Biochemist: The target is a DUF433 domain-containing protein from Chloroflexota: MTLVIDVQPVPLETHKDGVVRIKGTRVTLDTVISAFLDGDTAEEIVEQYLSLELADVYAILGYYLKNRESVDKYLQKRQKQADKVRQENETHFPQSGLRERLLARQRDA

The starting nanobody, numbered sequentially along its chain, is: QVQLVESGGGLVQAGGSLRLSCAASGSIFRILKMGWYRQAPGKQRELVAAITFRGRTRYADSVKGRFTISRDNAKNTVYLQMNSLKPGDTAVYYCNLYVEYGDYLFRYWGQGTQVTVSS

The predicted pose of the binder on its target:
Amino acid sequence: MTLVIDVQPVPLETHKDGVVRIKGTRVTLDTVISAFLDGDTAEEIVEQYLSLELADVYAILGYYLKNRESVDKYLQKRQKQADKVRQENETHFPQSGLRERLLARQRDA
Amino acid sequence: QVQLVESGGGLVQAGGSLRLSCAASGSIFRILKMGWYRQAPGKQRELVAAITFRGRTRYADSVKGRFTISRDNAKNTVYLQMNSLKPGDTAVYYCNLYVEYGDYLFRYWGQGTQVTVSS
């Protein structure tokens, strides 16, 4: 009996809004990769997001490690959009000086 | 918009205890992770402890067994109980929040609170 090695697709879907999510869930690629870069293991990520399967998380992390440049570019674009959304919300409900202090502290990290 | 209010720092003798708190206010968000980082003069900011919304904790090796992180989800507040303090714990301690809003992730930092441990 011989092990058959099949091609297994990465469990990611690009939705109409351009957001990449884990297949069958509402969890974004941003969420999984951000947790991984903060030092979380795949097991720890699944404990946080009960809709995720452990095998899917490992497949996504493997995909990230093999495709860092393209995924990082995607995540950078996502961060720019997030910053724009946050800036728009702060314009309607301004918190004078707080955003500047947060940005300055991010550069220290 | 999120506002962070840190408190509980100060001067303490070695072997003493302090309890830091950080309360988040503003528009309601899903706070995925709350934590504490510290930065001593001339050093890089380092993770001290973090806690997720489901309660999983993580500690820097240098503080395990001495520090305990906890959160009160009803108050959007994270606490750091610091026991058996050492002069090496002297640093500015920063509250950190990882917040989900819609499909976006935001990271917020507090202004920092000084902890000074005298020998």

Structural biologist: All structures and binding changes here are computed predictions, not lab measurements.

Biochemist: Claim: the R58->G/Y104->G variant binds better than its parent, the starting nanobody. Agree or disagree?

Structural biologist: Disagree; it's predicted to bind far worse. In CDR2, R58 forms a salt bridge with target D40 and hydrogen-bonds to the neighbouring backbone. In CDR3, Y104 lies against the target helix at R78, Q81, A82 and V85. Glycine removes both side chains, and no reliable pose emerges. Either loss could be responsible, and the parent stays.

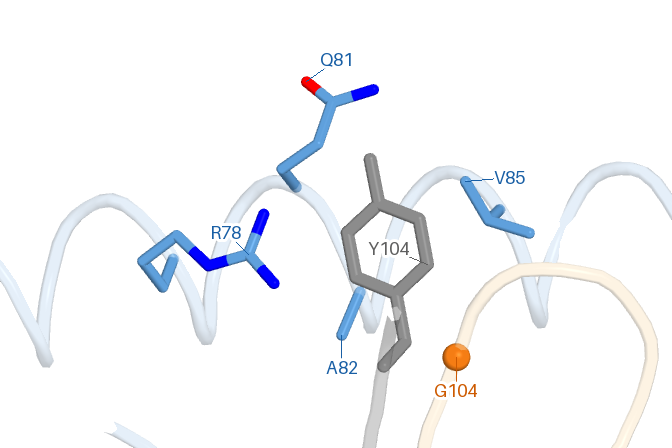
Y104->G, overlaid on the parent's pose, with the old side chain gray, the new residue orange and target R78, Q81, A82 and V85 blue. In every panel, a dashed line is a polar contact in that particular model; only those that persist from model to model count as bonds in the text.

Biochemist: Tell me whether L32->I/D103->E gains or loses affinity.

Structural biologist: Neither; predicted affinity is about unchanged, so we keep the parent. Either residue at CDR1 position 32 only grazes target Y49. In CDR3, the longer glutamate trades a salt bridge with target R21 for packing on V19 as the pose shifts. It also escapes the like charge of target D17, which may offset the loss.

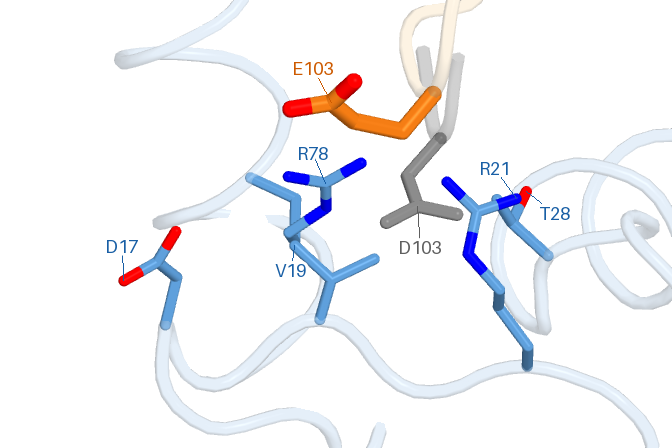
D103->E beside target D17, V19, R21, T28 and R78.

Biochemist: Does R54->V/Y108->A make this binder stickier?

Structural biologist: No, it's predicted to be less sticky and is dropped. R54 in CDR2 hydrogen-bonds to target Q48's backbone and rests against L50, while Y108 in CDR3 leans on target R86. The shorter replacements probably can't reach as far, though the new pose is too uncertain to tell.

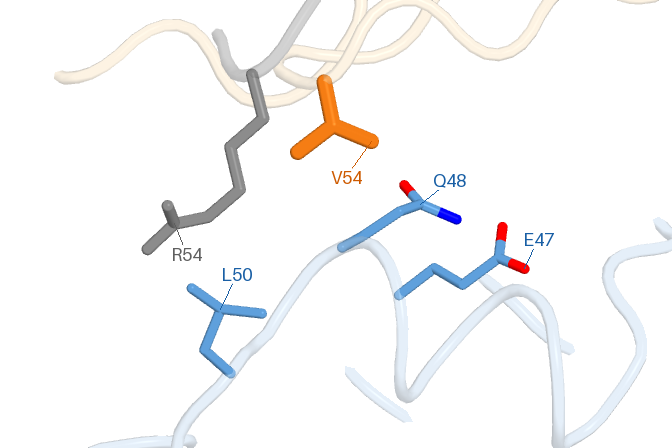
R54->V with target E47, Q48 and L50.

Biochemist: What's F53->E/Y104->I likely to do to binding?

Structural biologist: Likely diminish it, so the parent stands. The pose shifts, and I104 keeps target Q81 and A82 but loses R78 and V85. In CDR2, E53 skims target Q48 just as phenylalanine does, but its negative charge may be unwelcome near an acidic surface.

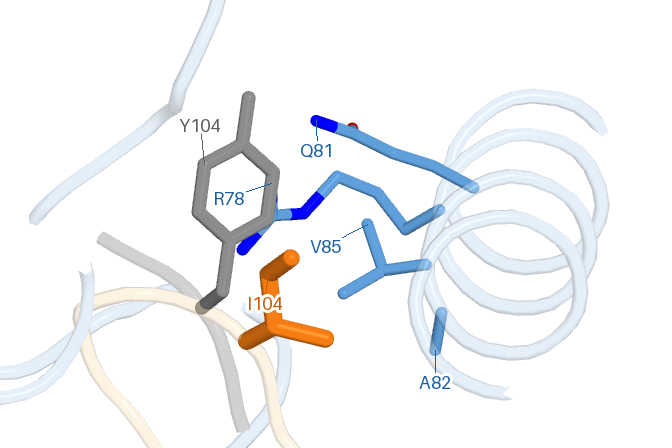
Y104->I against target R78, Q81, A82 and V85.

Biochemist: Characterise the binding outcome of F53->S/Y104->L.

Structural biologist: Improved predicted binding, and this becomes the parent. The small, polar S53 hydrogen-bonds to target Q48. L104 covers target Q81, A82 and also V85, which isoleucine misses, and binder D103 gains a salt bridge with target R78. Serine's new bond is a plausible contributor, but the edits aren't separated.

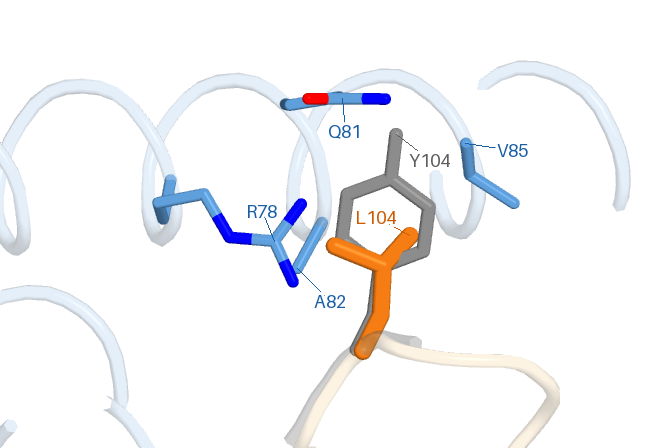
Y104->L against target R78, Q81, A82 and V85.

Biochemist: What's the likely effect of T52->Y/Y108->E?

Structural biologist: Likely a loss in binding, so neither is kept. Y52 in CDR2 hydrogen-bonds to target D40, and E108 replaces ring packing on target R86 with a salt bridge. However, binder positions 52 and 53 both lose their hydrogen bonds to target Q48. The bulky tyrosine may disturb a fit that suits small residues.

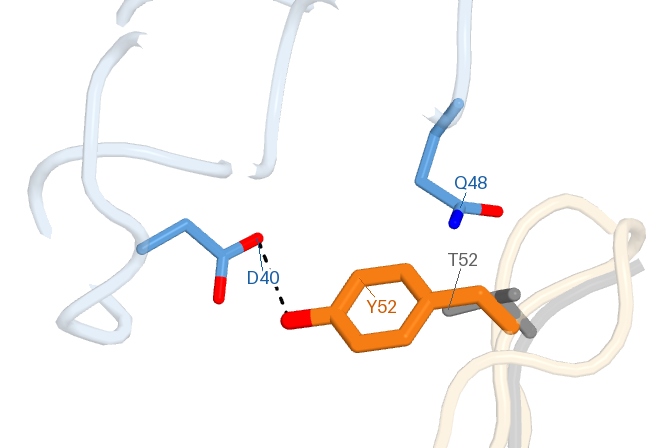
T52->Y with target D40 and Q48.

Biochemist: Claim: D103->G/F106->Y binds better than the parent. Agree or disagree?

Structural biologist: Disagree; it's predicted to bind far worse and is discarded, with no dependable pose. Glycine removes the carboxylate that pairs with target R21 and R78 and may loosen CDR3. Tyrosine adds a hydroxyl to the CDR3 ring that sits against target A82 and R86. Either could hurt.

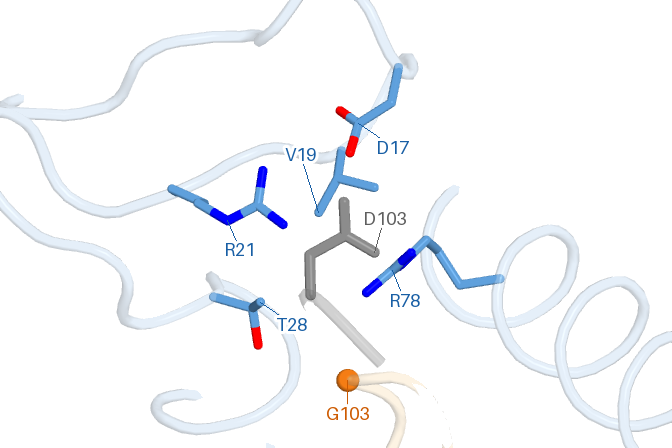
D103->G beside target D17, V19, R21, T28 and R78.

Biochemist: Tell me whether Y98->L/V99->I gains or loses affinity.

Structural biologist: It gains predicted affinity and becomes the parent. L98 gives up tyrosine's hydrogen bond to target S34 and only brushes that residue, while neither side chain at 99 steadily meets the target. The contacts don't explain the gain; perhaps these residues support the shape of CDR3.

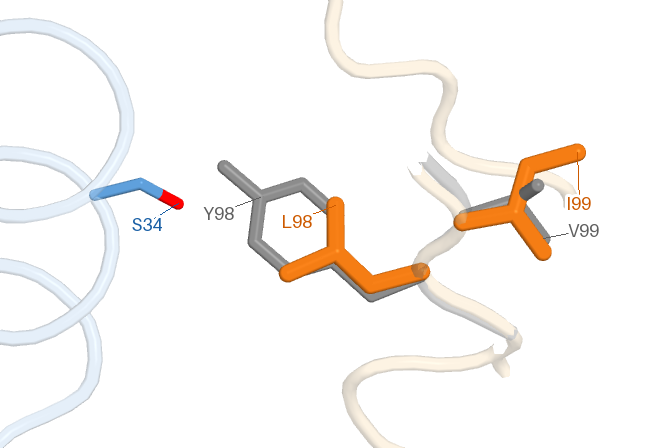
Y98->L/V99->I near target S34, with the old binder overlaid on the new pose.

Biochemist: Does R30->S/K33->R make the binder stickier?

Structural biologist: No, about equally sticky in the prediction, so the parent stays. Both sit in CDR1, where position 30 has no lasting target contact either way. R33 keeps lysine's salt bridges to target D38 and D40 and adds packing on D38, so either positive side chain seems to serve.

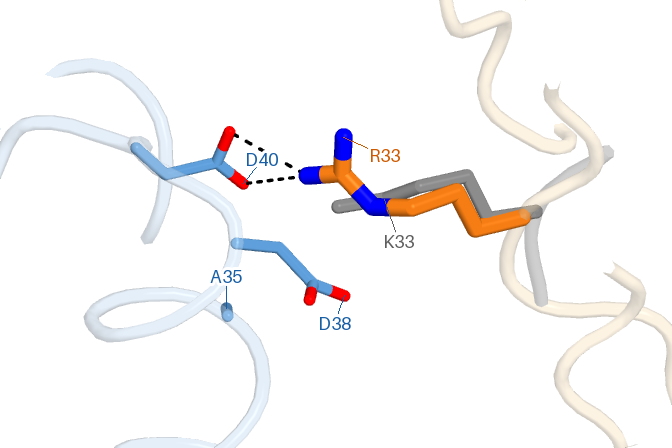
K33->R with target A35, D38 and D40.

Biochemist: What's K33->R/G102->R likely to do to binding?

Structural biologist: Likely nothing, and the pair isn't adopted. In a shifted pose, R33 pairs with target D38 but loses D40. In CDR3, R102 just reaches target V85, where glycine makes no steady contact, and binder D103 loses its salt bridge to target R78.

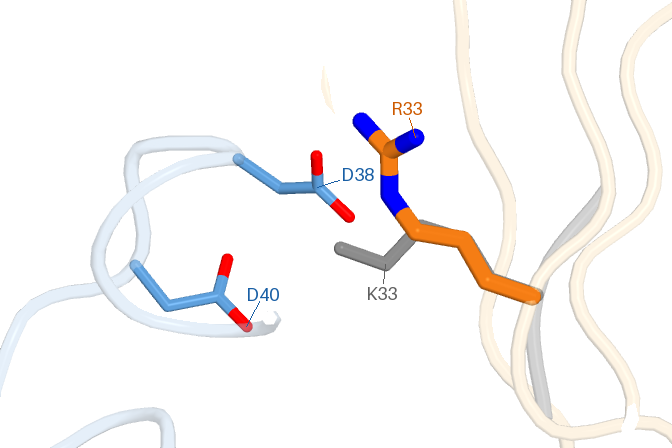
K33->R with target D38 and D40.

Biochemist: Characterise the binding outcome of I28->L/K33->R.

Structural biologist: Essentially unchanged predicted binding, leaving the parent in place. Neither residue at CDR1 position 28 engages the target steadily. R33 again loses target D40, but adds packing and a backbone hydrogen bond at D38, possibly an even trade.

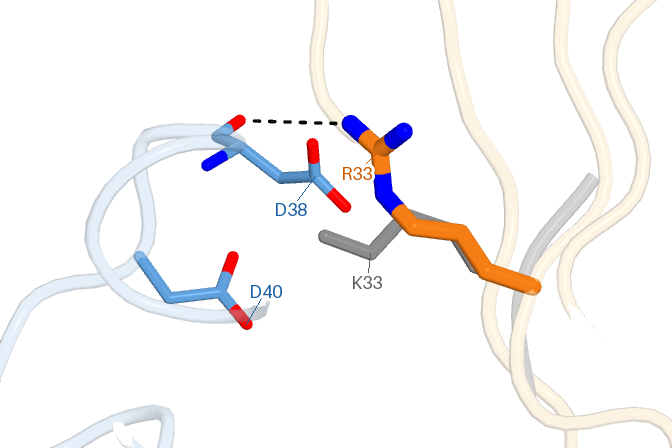
K33->R beside target D38 and D40.

Biochemist: What's the likely effect of L32->G/F106->Y?

Structural biologist: Likely a large loss in binding, so it's set aside. G32 loses light contact with target Q48 and Y49. Y106 hydrogen-bonds to target A82's backbone but loses V85, and binder Y108 comes off target R86. Glycine may slacken CDR1, or the hydroxyl may upset packing along the helix.

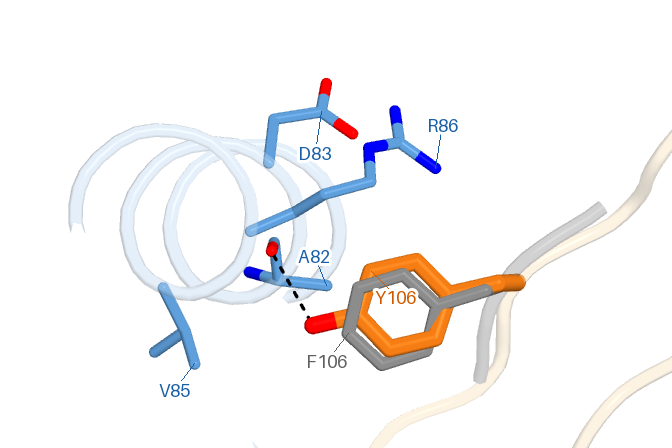
F106->Y with target A82, D83, V85 and R86.

Biochemist: Claim: L98->D/D103->T/L105->P/F106->Y binds better than the parent. Agree or disagree?

Structural biologist: Disagree; this CDR3 is predicted to bind far worse and isn't kept. D98 brings a negative charge near target D38, and T103 gives up the salt bridges to target R21 and R78. P105 keeps target D30 and adds T31, but constrains the backbone, while Y106 again loses target V85. The pose shifts, and no one edit can take the blame.

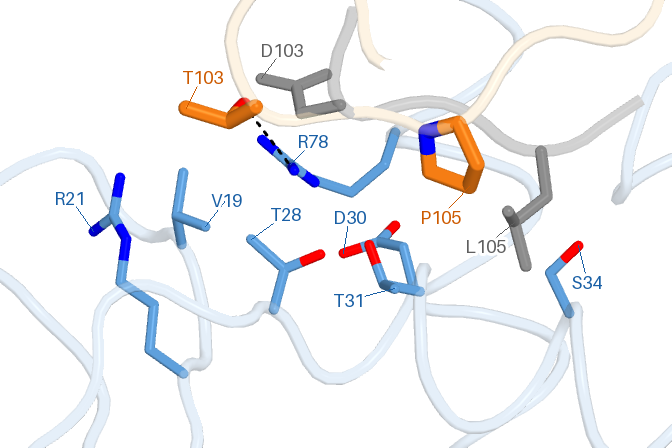
D103->T/L105->P among target R21, T28, D30, T31 and R78.

Biochemist: Tell me whether I28->L/G102->R gains or loses affinity.

Structural biologist: Neither; computed affinity is about the same, and the parent remains. L28 has no steady partner, and R102 only grazes target V85. Binder D103 again loses its salt bridge to target R78, suggesting that pairing is dispensable.

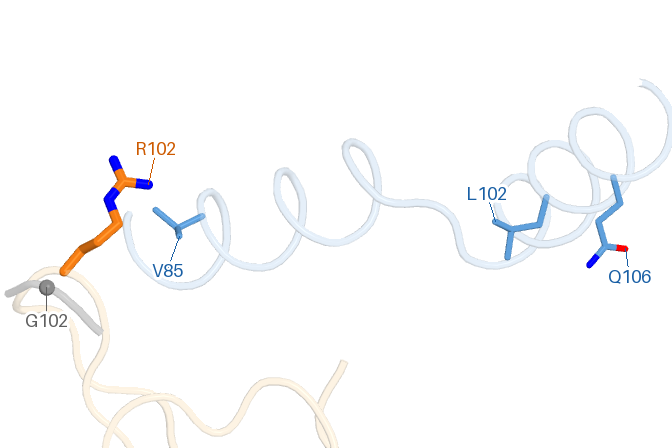
G102->R with target V85, L102 and Q106.

Biochemist: Does F29->G/K33->R/G102->R/L104->Y make the binder stickier?

Structural biologist: Yes, it's predicted to be stickier and becomes the parent. The restored Y104 adds target R78 and V85 to leucine's Q81 and A82. R33 holds target D38, while positions 29, in CDR1, and 102 have no steady contact before or after. The two arginine edits alone are neutral, which points to the broader ring, a CDR1 change from glycine, or the combination.

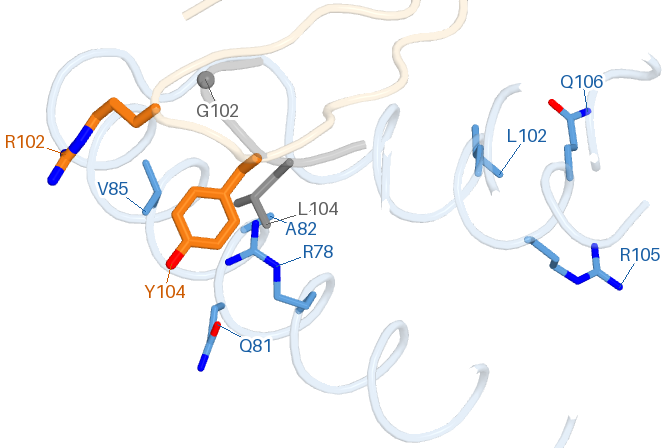
L104->Y/G102->R with target R78, Q81, A82, V85, L102, R105 and Q106.

Biochemist: What's L98->F/Y101->K likely to do to binding?

Structural biologist: Likely diminish it, so we keep the parent. F98 meets target S34 more fully than leucine does, but K101, in CDR3, loses tyrosine's packing on target V85. A charged side chain probably suits that hydrophobic spot poorly, though a ring at 98 may also cost something.

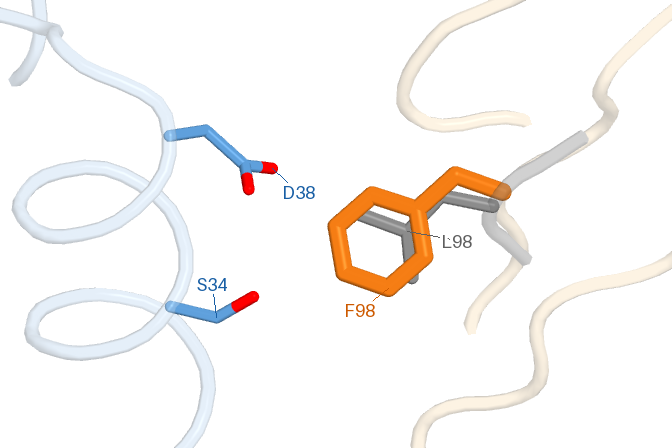
L98->F near target S34 and D38.

Biochemist: Characterise the binding outcome of R58->L/D103->L.

Structural biologist: Impaired predicted binding, and both are dropped. L58 loses the salt bridges to target D40 and E44 and the hydrogen bond to G39's backbone. L103 exchanges the salt bridge with target R21 for packing on T28. Hydrophobic contact apparently can't replace these charge pairs taken together.

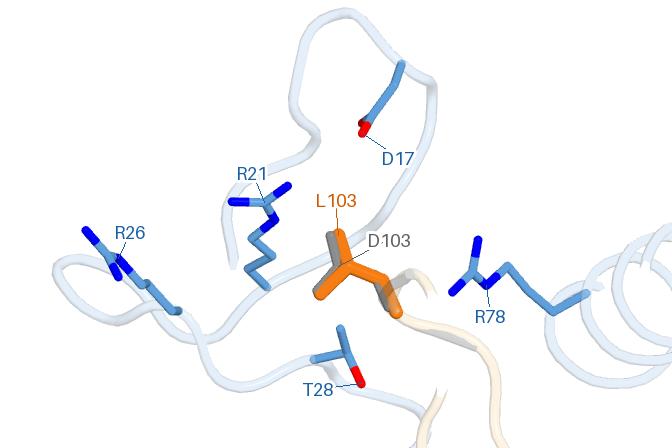
D103->L beside target D17, R21, R26, T28 and R78.

Biochemist: What's the likely effect of D103->N/Y104->G?

Structural biologist: Likely a loss in binding, so the parent stays. Neutral N103 keeps its backbone hydrogen bond to target R78 but loses the salt bridge to R21. G104 scarcely meets the helix that tyrosine covers, and binder Y101 leaves target V85. New hydrogen bonds elsewhere in CDR3 don't seem to compensate.

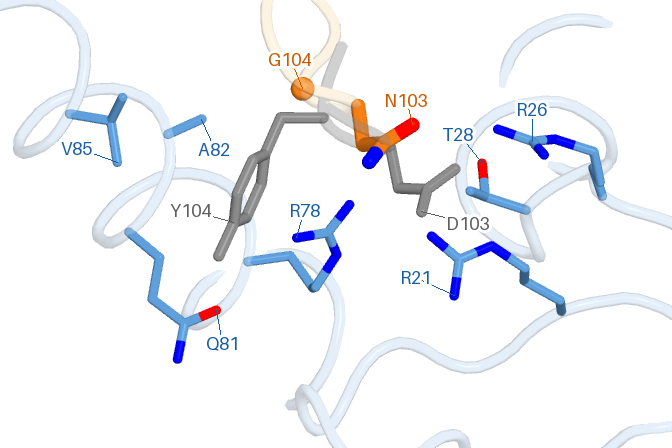
D103->N/Y104->G with target R21, R78, Q81, A82 and V85.

Biochemist: Claim: R33->K/T52->N binds better than the parent. Agree or disagree?

Structural biologist: Disagree; it's predicted to be about equal and isn't adopted. K33 preserves the salt bridge to target D38. N52 still lies against target Q48 but loses threonine's hydrogen bond, perhaps offset by a new one to Q48 from binder L32's backbone.

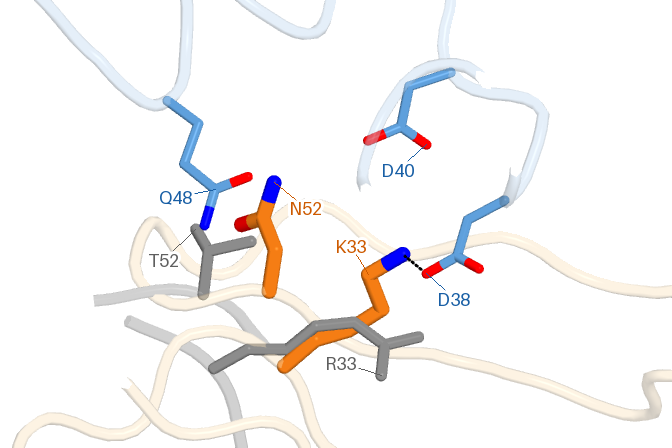
R33->K/T52->N with target D38, D40 and Q48.

Biochemist: Which design is best overall?

Structural biologist: The one carrying F29->G/K33->R/F53->S/Y98->L/V99->I/G102->R, with tyrosine back at 104. It's predicted to bind far better than the starting nanobody, with a confidently modelled interface: QVQLVESGGGLVQAGGSLRLSCAASGSIGRILRMGWYRQAPGKQRELVAAITSRGRTRYADSVKGRFTISRDNAKNTVYLQMNSLKPGDTAVYYCNLLIEYRDYLFRYWGQGTQVTVSS

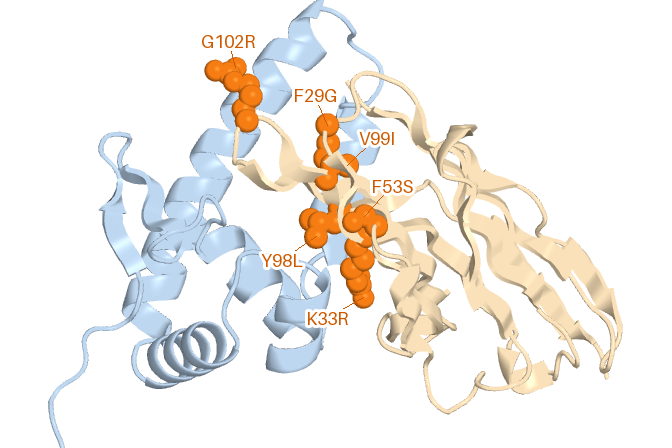
The final complex, with the target pale blue, the binder pale orange and side chains that differ from the start as orange spheres.

Biochemist: What does this target want from a binder?

Structural biologist: The predictions favor positive charge facing target D38, D40 and E44: arginine at binder positions 56, 58 and 107, and lysine or arginine at 33. Around target Q48, they favor small polar residues at binder 52 and 53, with R54 alongside. Along the target helix from R78 to R86, they favor broad packing from binder Y101, F106, Y108 and tyrosine or leucine at 104. An acidic residue suits binder 103, where aspartate pairs with target R21, and leucine with isoleucine suits 98 and 99.

Because the edits come in groups, the warnings are inferences. The predictions argue against glycine at binder 104, removing the charge at 58 or 103, a bulky ring at 52, and acids near the target's acidic patch. Every design with tyrosine at 106 is predicted to bind far worse. An added hydrogen bond or salt bridge is no assurance of a predicted gain when the surrounding contacts suffer.